# A nanobody against mouse acyl-coenzyme A thioesterase 13

The target was mouse acyl-coenzyme A thioesterase 13, an enzyme that hydrolyzes fatty acyl-CoA thioesters. The site comprised a helix near its amino terminus, the end of a second helix, and the loop following each. All structures and binding outcomes described here were computed, not measured.

Target sequence: MSSMTQNLREVMKVMFKVPGFDRVLEKVTLVSAAPEKLICEMKVEEQHTNKLGTLHGGLTATLVDSISTMALMCTERGAPGVSVDMNITYMSPAKIGEEIVITAHILKQGKTLAFASVDLTNKTTGKLIAQGRHTKHLGN

Starting nanobody sequence: QLQLVESGGGLVQAGGSMRLSCAASGSETDEFQGWHRQAPGKQRELVAAIILEGTLYDDSVKGRFTISRDNTKNTVYLQMNSLKVEDTAVYYCARLEFSGGFKLYWGQGTQVTVSS

Residues are numbered sequentially along each chain, not by an antibody scheme. Each variant was made from, and compared with, the best design so far, called the template.

## The CDR3 loop and the helical surface

The first variant combined G100H and G101W in the binder's CDR3. Relative to the template, these swaps were predicted to disfavor complex formation. Gly100 and Gly101 had formed backbone hydrogen bonds with target Gly78 and Met73, respectively, whereas the variant could not be placed reliably. Bulky side chains may have hindered the close approach that glycine allowed.

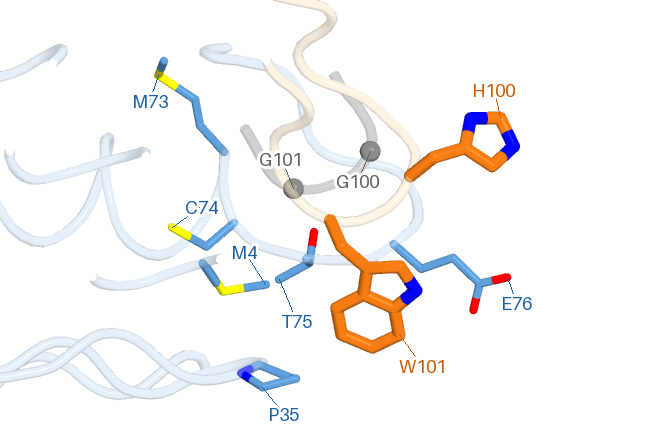
G100H and G101W near target Met73 to Glu76, with old side chains gray, new ones orange and target residues blue. Dashes in these pictures mark polar contacts in a single prediction; the description keeps to bonds found in a majority of the models.

The F102I variant was predicted to bind about as well as the template and was not kept. Phe102 had rested against target Leu8, Val11, Met73 and Cys74. Isoleucine touched target Asn7, Leu8 and Cys74 and preserved a backbone hydrogen bond to Asn7, suggesting that a smaller hydrophobic group could serve here.

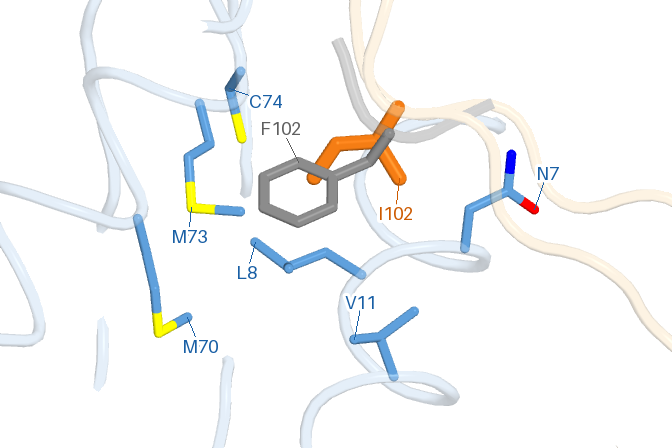
F102I among target Asn7, Leu8, Val11, Met73 and Cys74.

For F98E, predicted binding was essentially unchanged, and the template stood. The CDR3 ring had contacted target Val11 and Met73, while the glutamate variant had no dependable pose. The contacts did not explain why a charge was tolerated near these nonpolar residues.

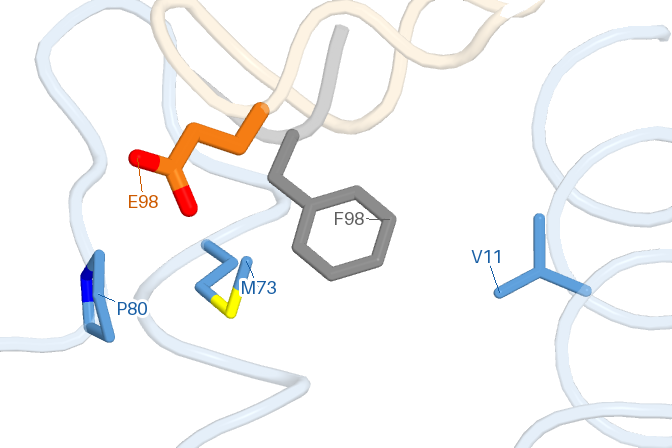
F98E beside target Val11, Met73 and Pro80.

Relative to the template, F102H seemed to disfavor complex formation in the model. No reliable arrangement replaced the phenylalanine's contacts with both target helices. Since isoleucine had been tolerated, histidine's polarity was a likelier cause than its smaller size.

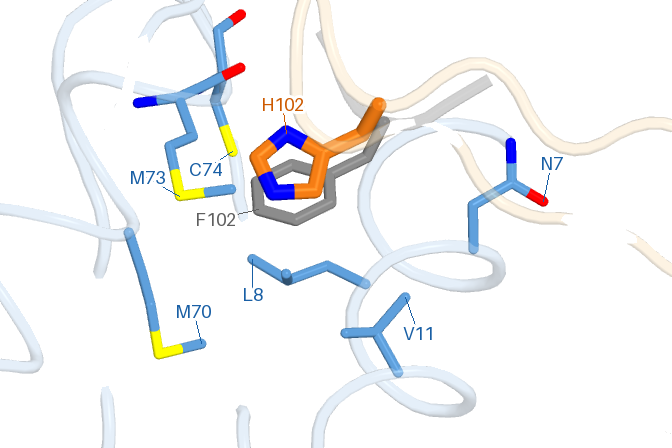
F102H near target Leu8, Val11, Met73 and Cys74.

## Along the amino-terminal helix

The variant with F32Y in CDR1 and I51L in CDR2 was expected to bind about as well as the template and was set aside. Both original residues had touched target Val14, with Ile51 also reaching Met15 and Val18. The swaps were chemically conservative, but the new pose was too uncertain to show whether those contacts survived.

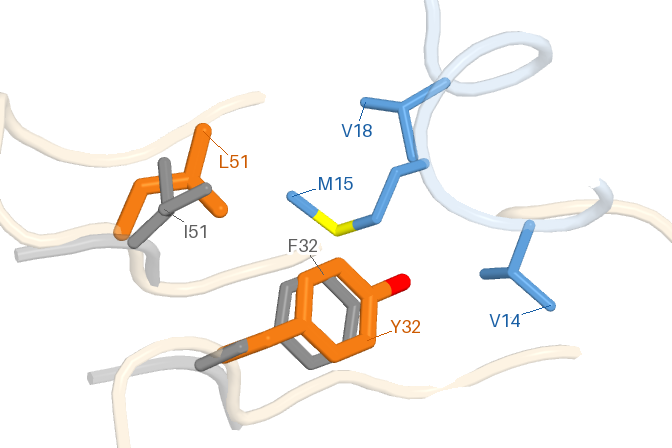
F32Y and I51L near target Val14, Met15 and Val18, with the old binder laid onto the new pose.

With F98N and F102M together, computed binding weakened slightly. Both CDR3 rings had lain against target Val11 and Met73, and no clear pose emerged without them. Reduced hydrophobic coverage was plausible, although neither swap could be blamed alone.

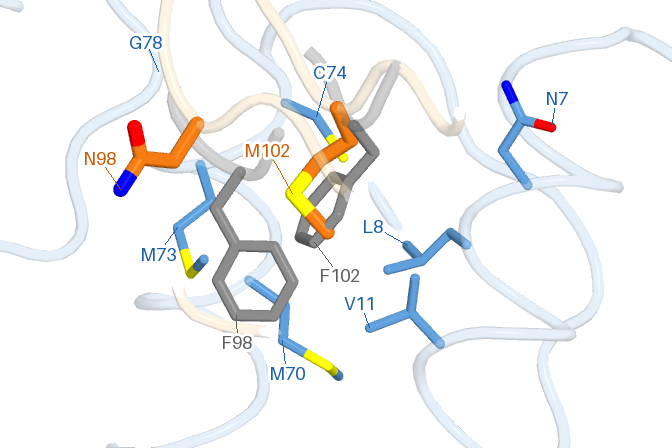
F98N and F102M near target Leu8, Val11, Met73 and Gly78.

The CDR3 swap L104V was predicted to favor complex formation, and this variant became the template. Leucine had contacted target Asn7 and Glu10, whereas valine touched only Asn7. Binder Trp106 now reached target Glu10 and binder Phe102 reached target Met70, although CDR2 lost contacts with target Val14 and Met15. The shorter side chain may have let its neighbors settle closer.

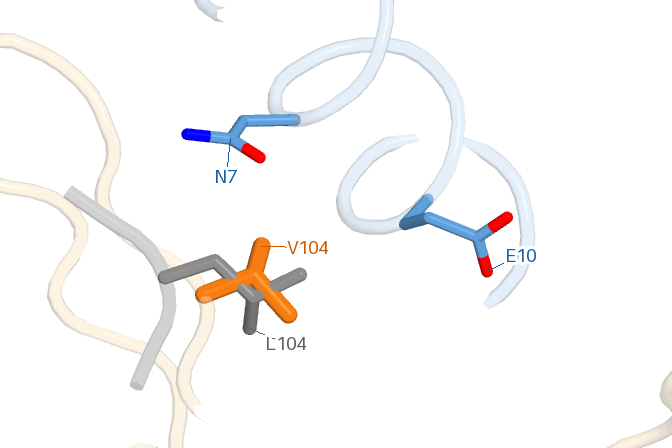
L104V beside target Asn7 and Glu10.

## The target loops and the surface between them

The variant carrying G54K in CDR2 and G100N in CDR3 was predicted to bind better, and both swaps were carried forward. Lys54 grazed target Val18 and Pro19, where glycine had made no steady contact. Asn100 brushed target Arg77 and Gly78, giving up its position's backbone hydrogen bond, and binder Gly101 lost its bond to target Met73. These contacts did not readily explain the gain.

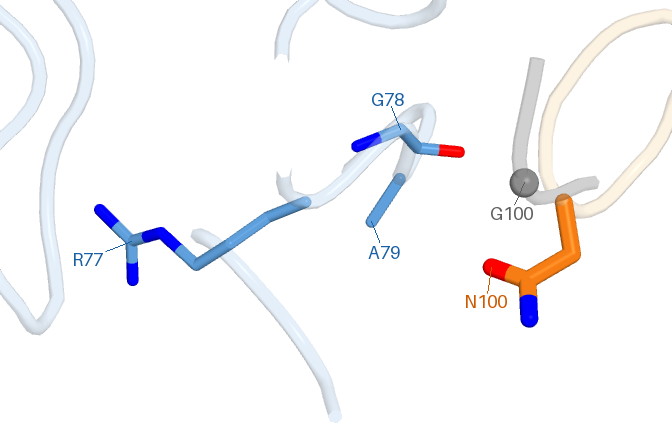
G100N near target Arg77, Gly78 and Ala79, with the old binder superimposed on the new pose.

For F32M with K103Y, predicted binding fell sharply. Met32 retained the contact with target Val14 and added Met15, while Tyr103, like the lysine before it, only skimmed target Asn7. Binder Phe102 lost target Met70, but other contacts formed, leaving the size of the decline unexplained.

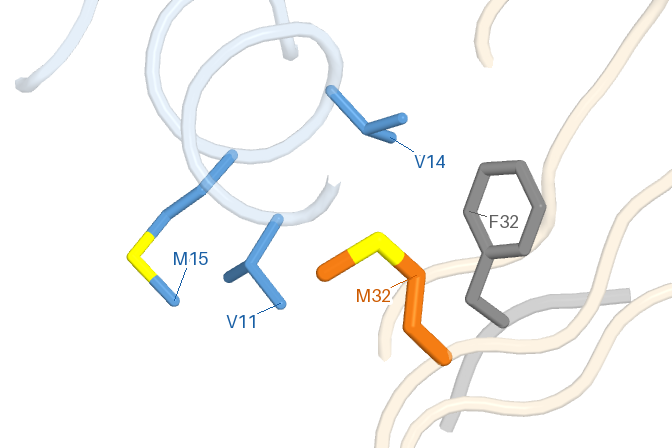
F32M beside target Val11, Val14 and Met15.

Relative to the template, F98Y was predicted to disfavor complex formation strongly. The ring exchanged target Val11 for Met73, the binder shifted, and its Phe102 lost target Val11 and Met70. Accommodating the added hydroxyl may have displaced that nearby phenylalanine.

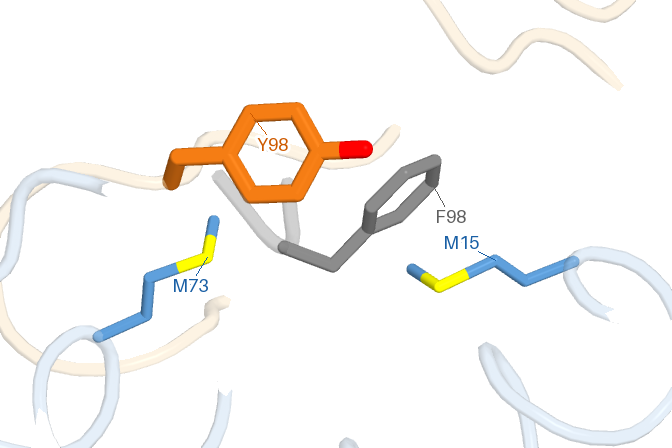
F98Y near target Met15 and Met73, with the old binder overlaid on the new pose.

The variant combining I51W and N100W was modeled as binding worse. Trp51 covered target Val14 and Met15 as well as the original Val18. Trp100 replaced a glancing contact with packing from target Thr75 to Gly78 and hydrogen bonding to the backbone of Thr75 and Glu76. The broader interface did not explain the result, though the large rings may have introduced strain.

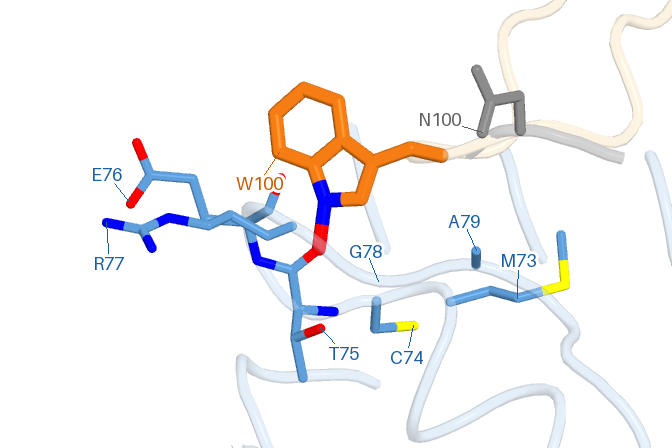
N100W alongside target Met73 to Ala79.

With K54I, computed binding weakened. Isoleucine lay against target Pro19, which lysine had only grazed, while binder Phe102 lost target Met70. A flexible, charged side chain may have suited this edge of the site better than a branched hydrophobic one.

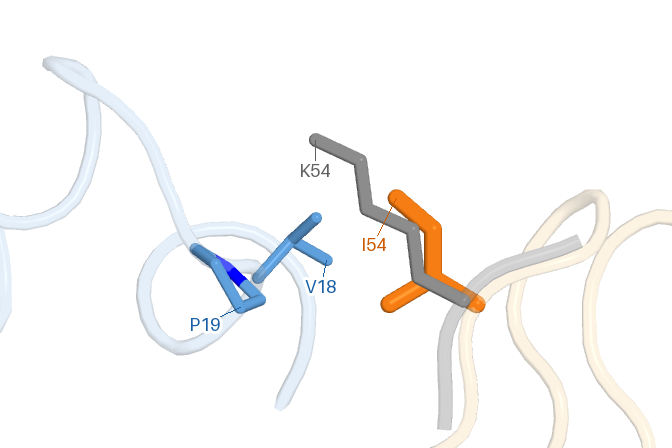
K54I beside target Val18 and Pro19.

## CDR3 and its supporting contacts

Together, L56A and F102V seemed to disfavor complex formation in the model. Position 56 in CDR2 exchanged target Lys17 for Val18. Val102 retained target Leu8 and Cys74 and added packing against Met4 and Asn7, but lost Val11, Met70 and Met73. The pose shifted, perhaps because the shortened side chains no longer filled the same space.

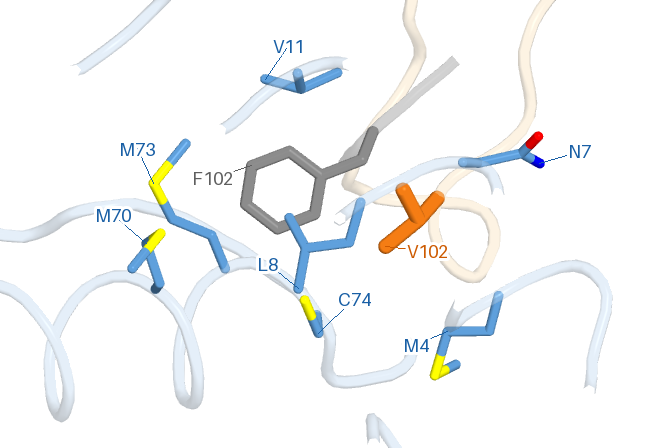
F102V among target Met4, Asn7, Leu8, Val11 and Cys74.

The variant with S99E and G101I was predicted to bind far worse. Glu99 retained only a light touch on target Met73, where serine had also skimmed Gly78 and Pro80. Gly101 had hydrogen-bonded to the backbone of target Gly78 in this template, whereas isoleucine met target Met4 instead. Branching may have distorted the turn, although the new charge could also have contributed.

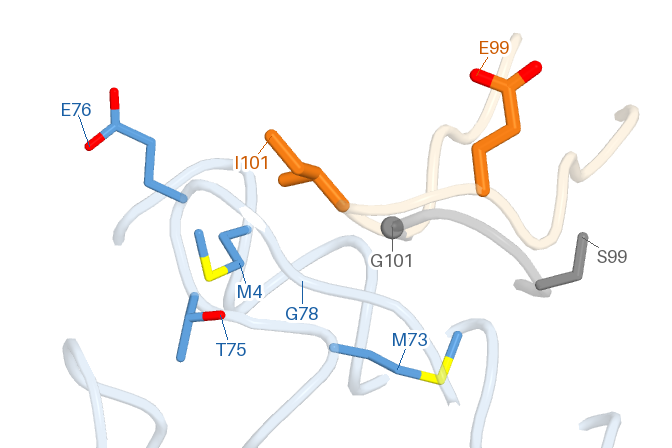
S99E and G101I near target Met4, Met73, Glu76 and Gly78.

For K103V, predicted binding was weaker than the template's. Lysine's marginal contact with target Asn7 disappeared, binder Leu46 lost target Val14, and binder Leu96 moved from target Val11 to Val14. A residue that scarcely met the target may thus have helped position others.

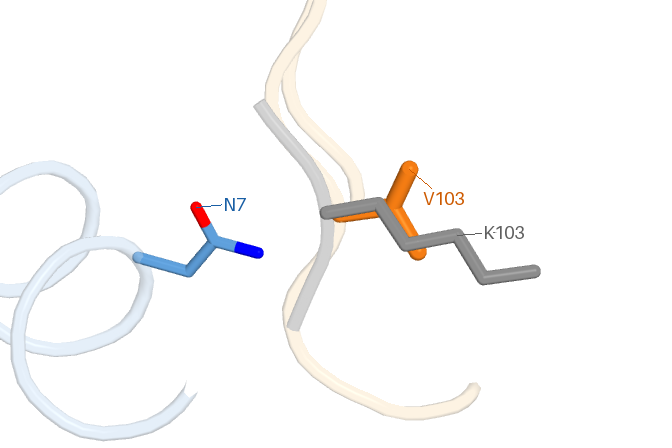
K103V near target Asn7.

Relative to the template, E97M with V104M was computed to disfavor complex formation strongly. Position 97 lost its faint contact with target Val11, and position 104 moved from target Asn7 to Glu10. Binder Phe98 and Phe102 both lost target Val11. The result fitted a preference for a short residue at 104, without isolating it.

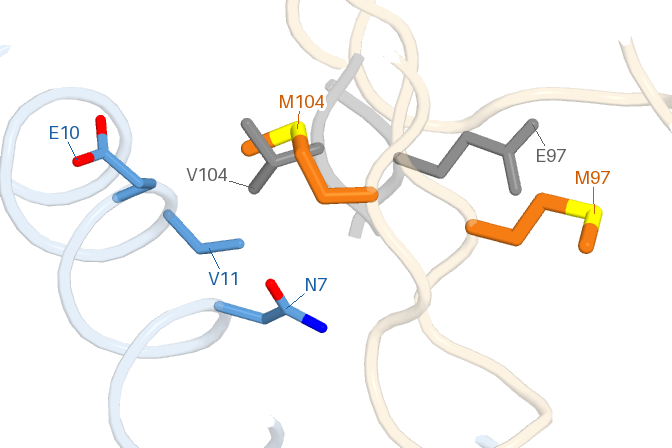
E97M and V104M near target Asn7, Glu10 and Val11.

## The hydrophobic patch across both helices

The variant pairing F32I with F102I was predicted to bind better and became the template. Ile32 preserved the contact with target Val14, which binder Ala49 and Ile51 now joined. Ile102 lay against target Asn7, Leu8, Met73 and Cys74, giving up Val11, Met70 and the hydrogen bond to Asn7. F102I alone had been neutral, but on an earlier template, so the credit could not be divided.

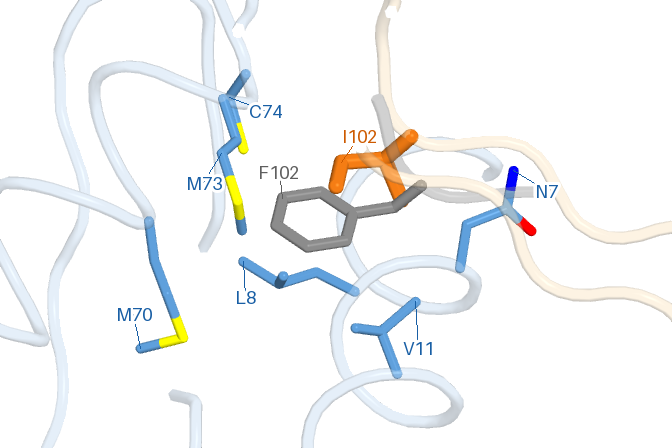
F102I amid target Asn7, Leu8, Met73 and Cys74.

With I51S and I102V, computed binding weakened greatly. Serine made no steady contact where Ile51 had covered target Val14 and Val18. Val102 kept isoleucine's partners and added backbone hydrogen bonds to target Asn7 and Met73. Lost hydrophobic packing in CDR2 was one possible cause, but the swaps were not tested separately.

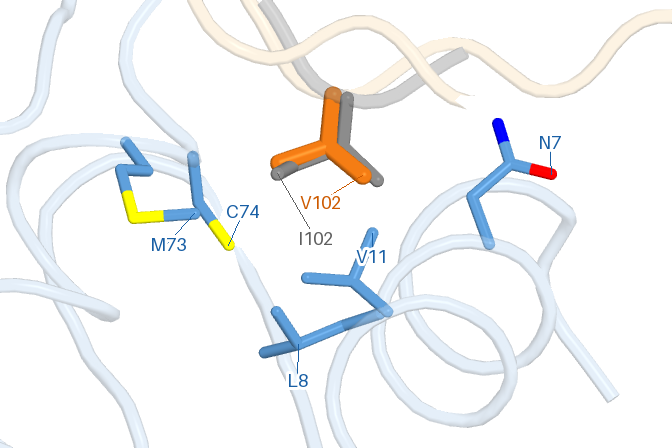
I102V among target Asn7, Leu8, Met73 and Cys74.

On this template, F98Y was predicted to favor complex formation, and it was kept. Tyrosine retained the ring's contacts with target Met73 and Pro80 and added Met15, while binder Ile51 lost target Val14. The same swap had been strongly unfavorable before F32I and F102I, suggesting that one or both smaller residues had made room for it.

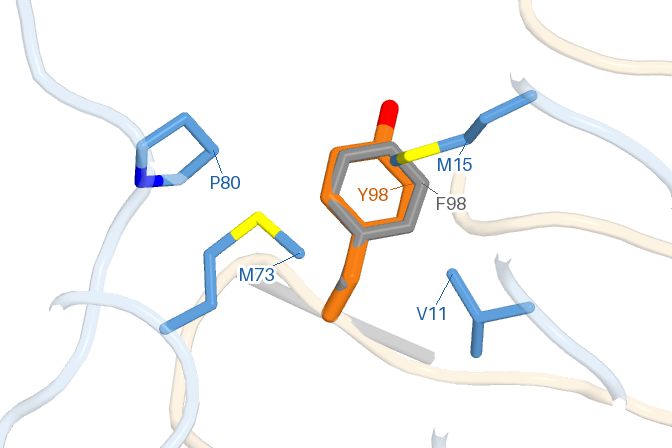
F98Y among target Val11, Met15, Met73 and Pro80.

## The complete interface

The best design carried F32I, G54K, F98Y, G100N, F102I and L104V. It was predicted to bind far better than the starting nanobody, with a confidently modeled interface.

Final sequence: QLQLVESGGGLVQAGGSMRLSCAASGSETDEIQGWHRQAPGKQRELVAAIILEKTLYDDSVKGRFTISRDNTKNTVYLQMNSLKVEDTAVYYCARLEYSNGIKVYWGQGTQVTVSS

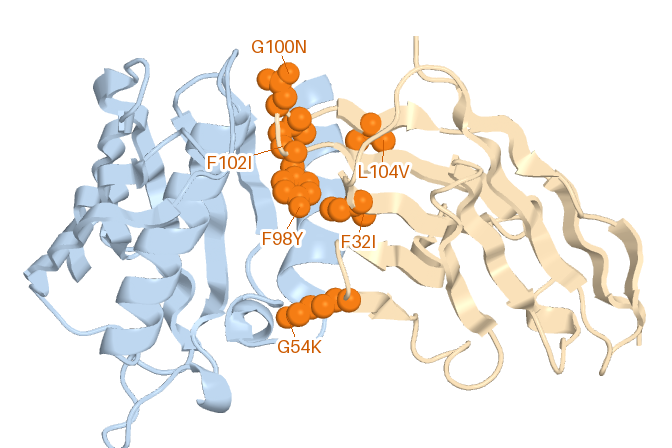
The final complex, with the target pale blue, the binder pale orange and side chains differing from the start shown as orange spheres.

The predictions favored a hydrophobic center built from mutually compatible side chains. Binder Ile102 bridged target Asn7, Leu8 and Val11 to Met73 and Cys74, while binder Tyr98 spanned target Met15, Met73 and Pro80. The binder's aliphatic Ile32, Leu46, Ala49, Ile51, Leu56 and Leu96 covered the target from Glu10 to Val18.

Around this center, the favored binder had a short valine at 104 against target Asn7, with framework His36 and Trp106 engaging target Glu10. Its Gly101 and Lys54 hydrogen-bonded to the backbones of target Gly78 and Pro19, respectively, and it retained Lys103.

The predictions argued against histidine at binder position 102, isoleucine at 54 and valine at 103. They also disfavored combinations containing bulk at 101, valine at 102, methionine at 104, or serine or tryptophan at 51. Fit appeared to matter more than added contact, and tyrosine at 98 was favored only once positions 32 and 102 held isoleucine.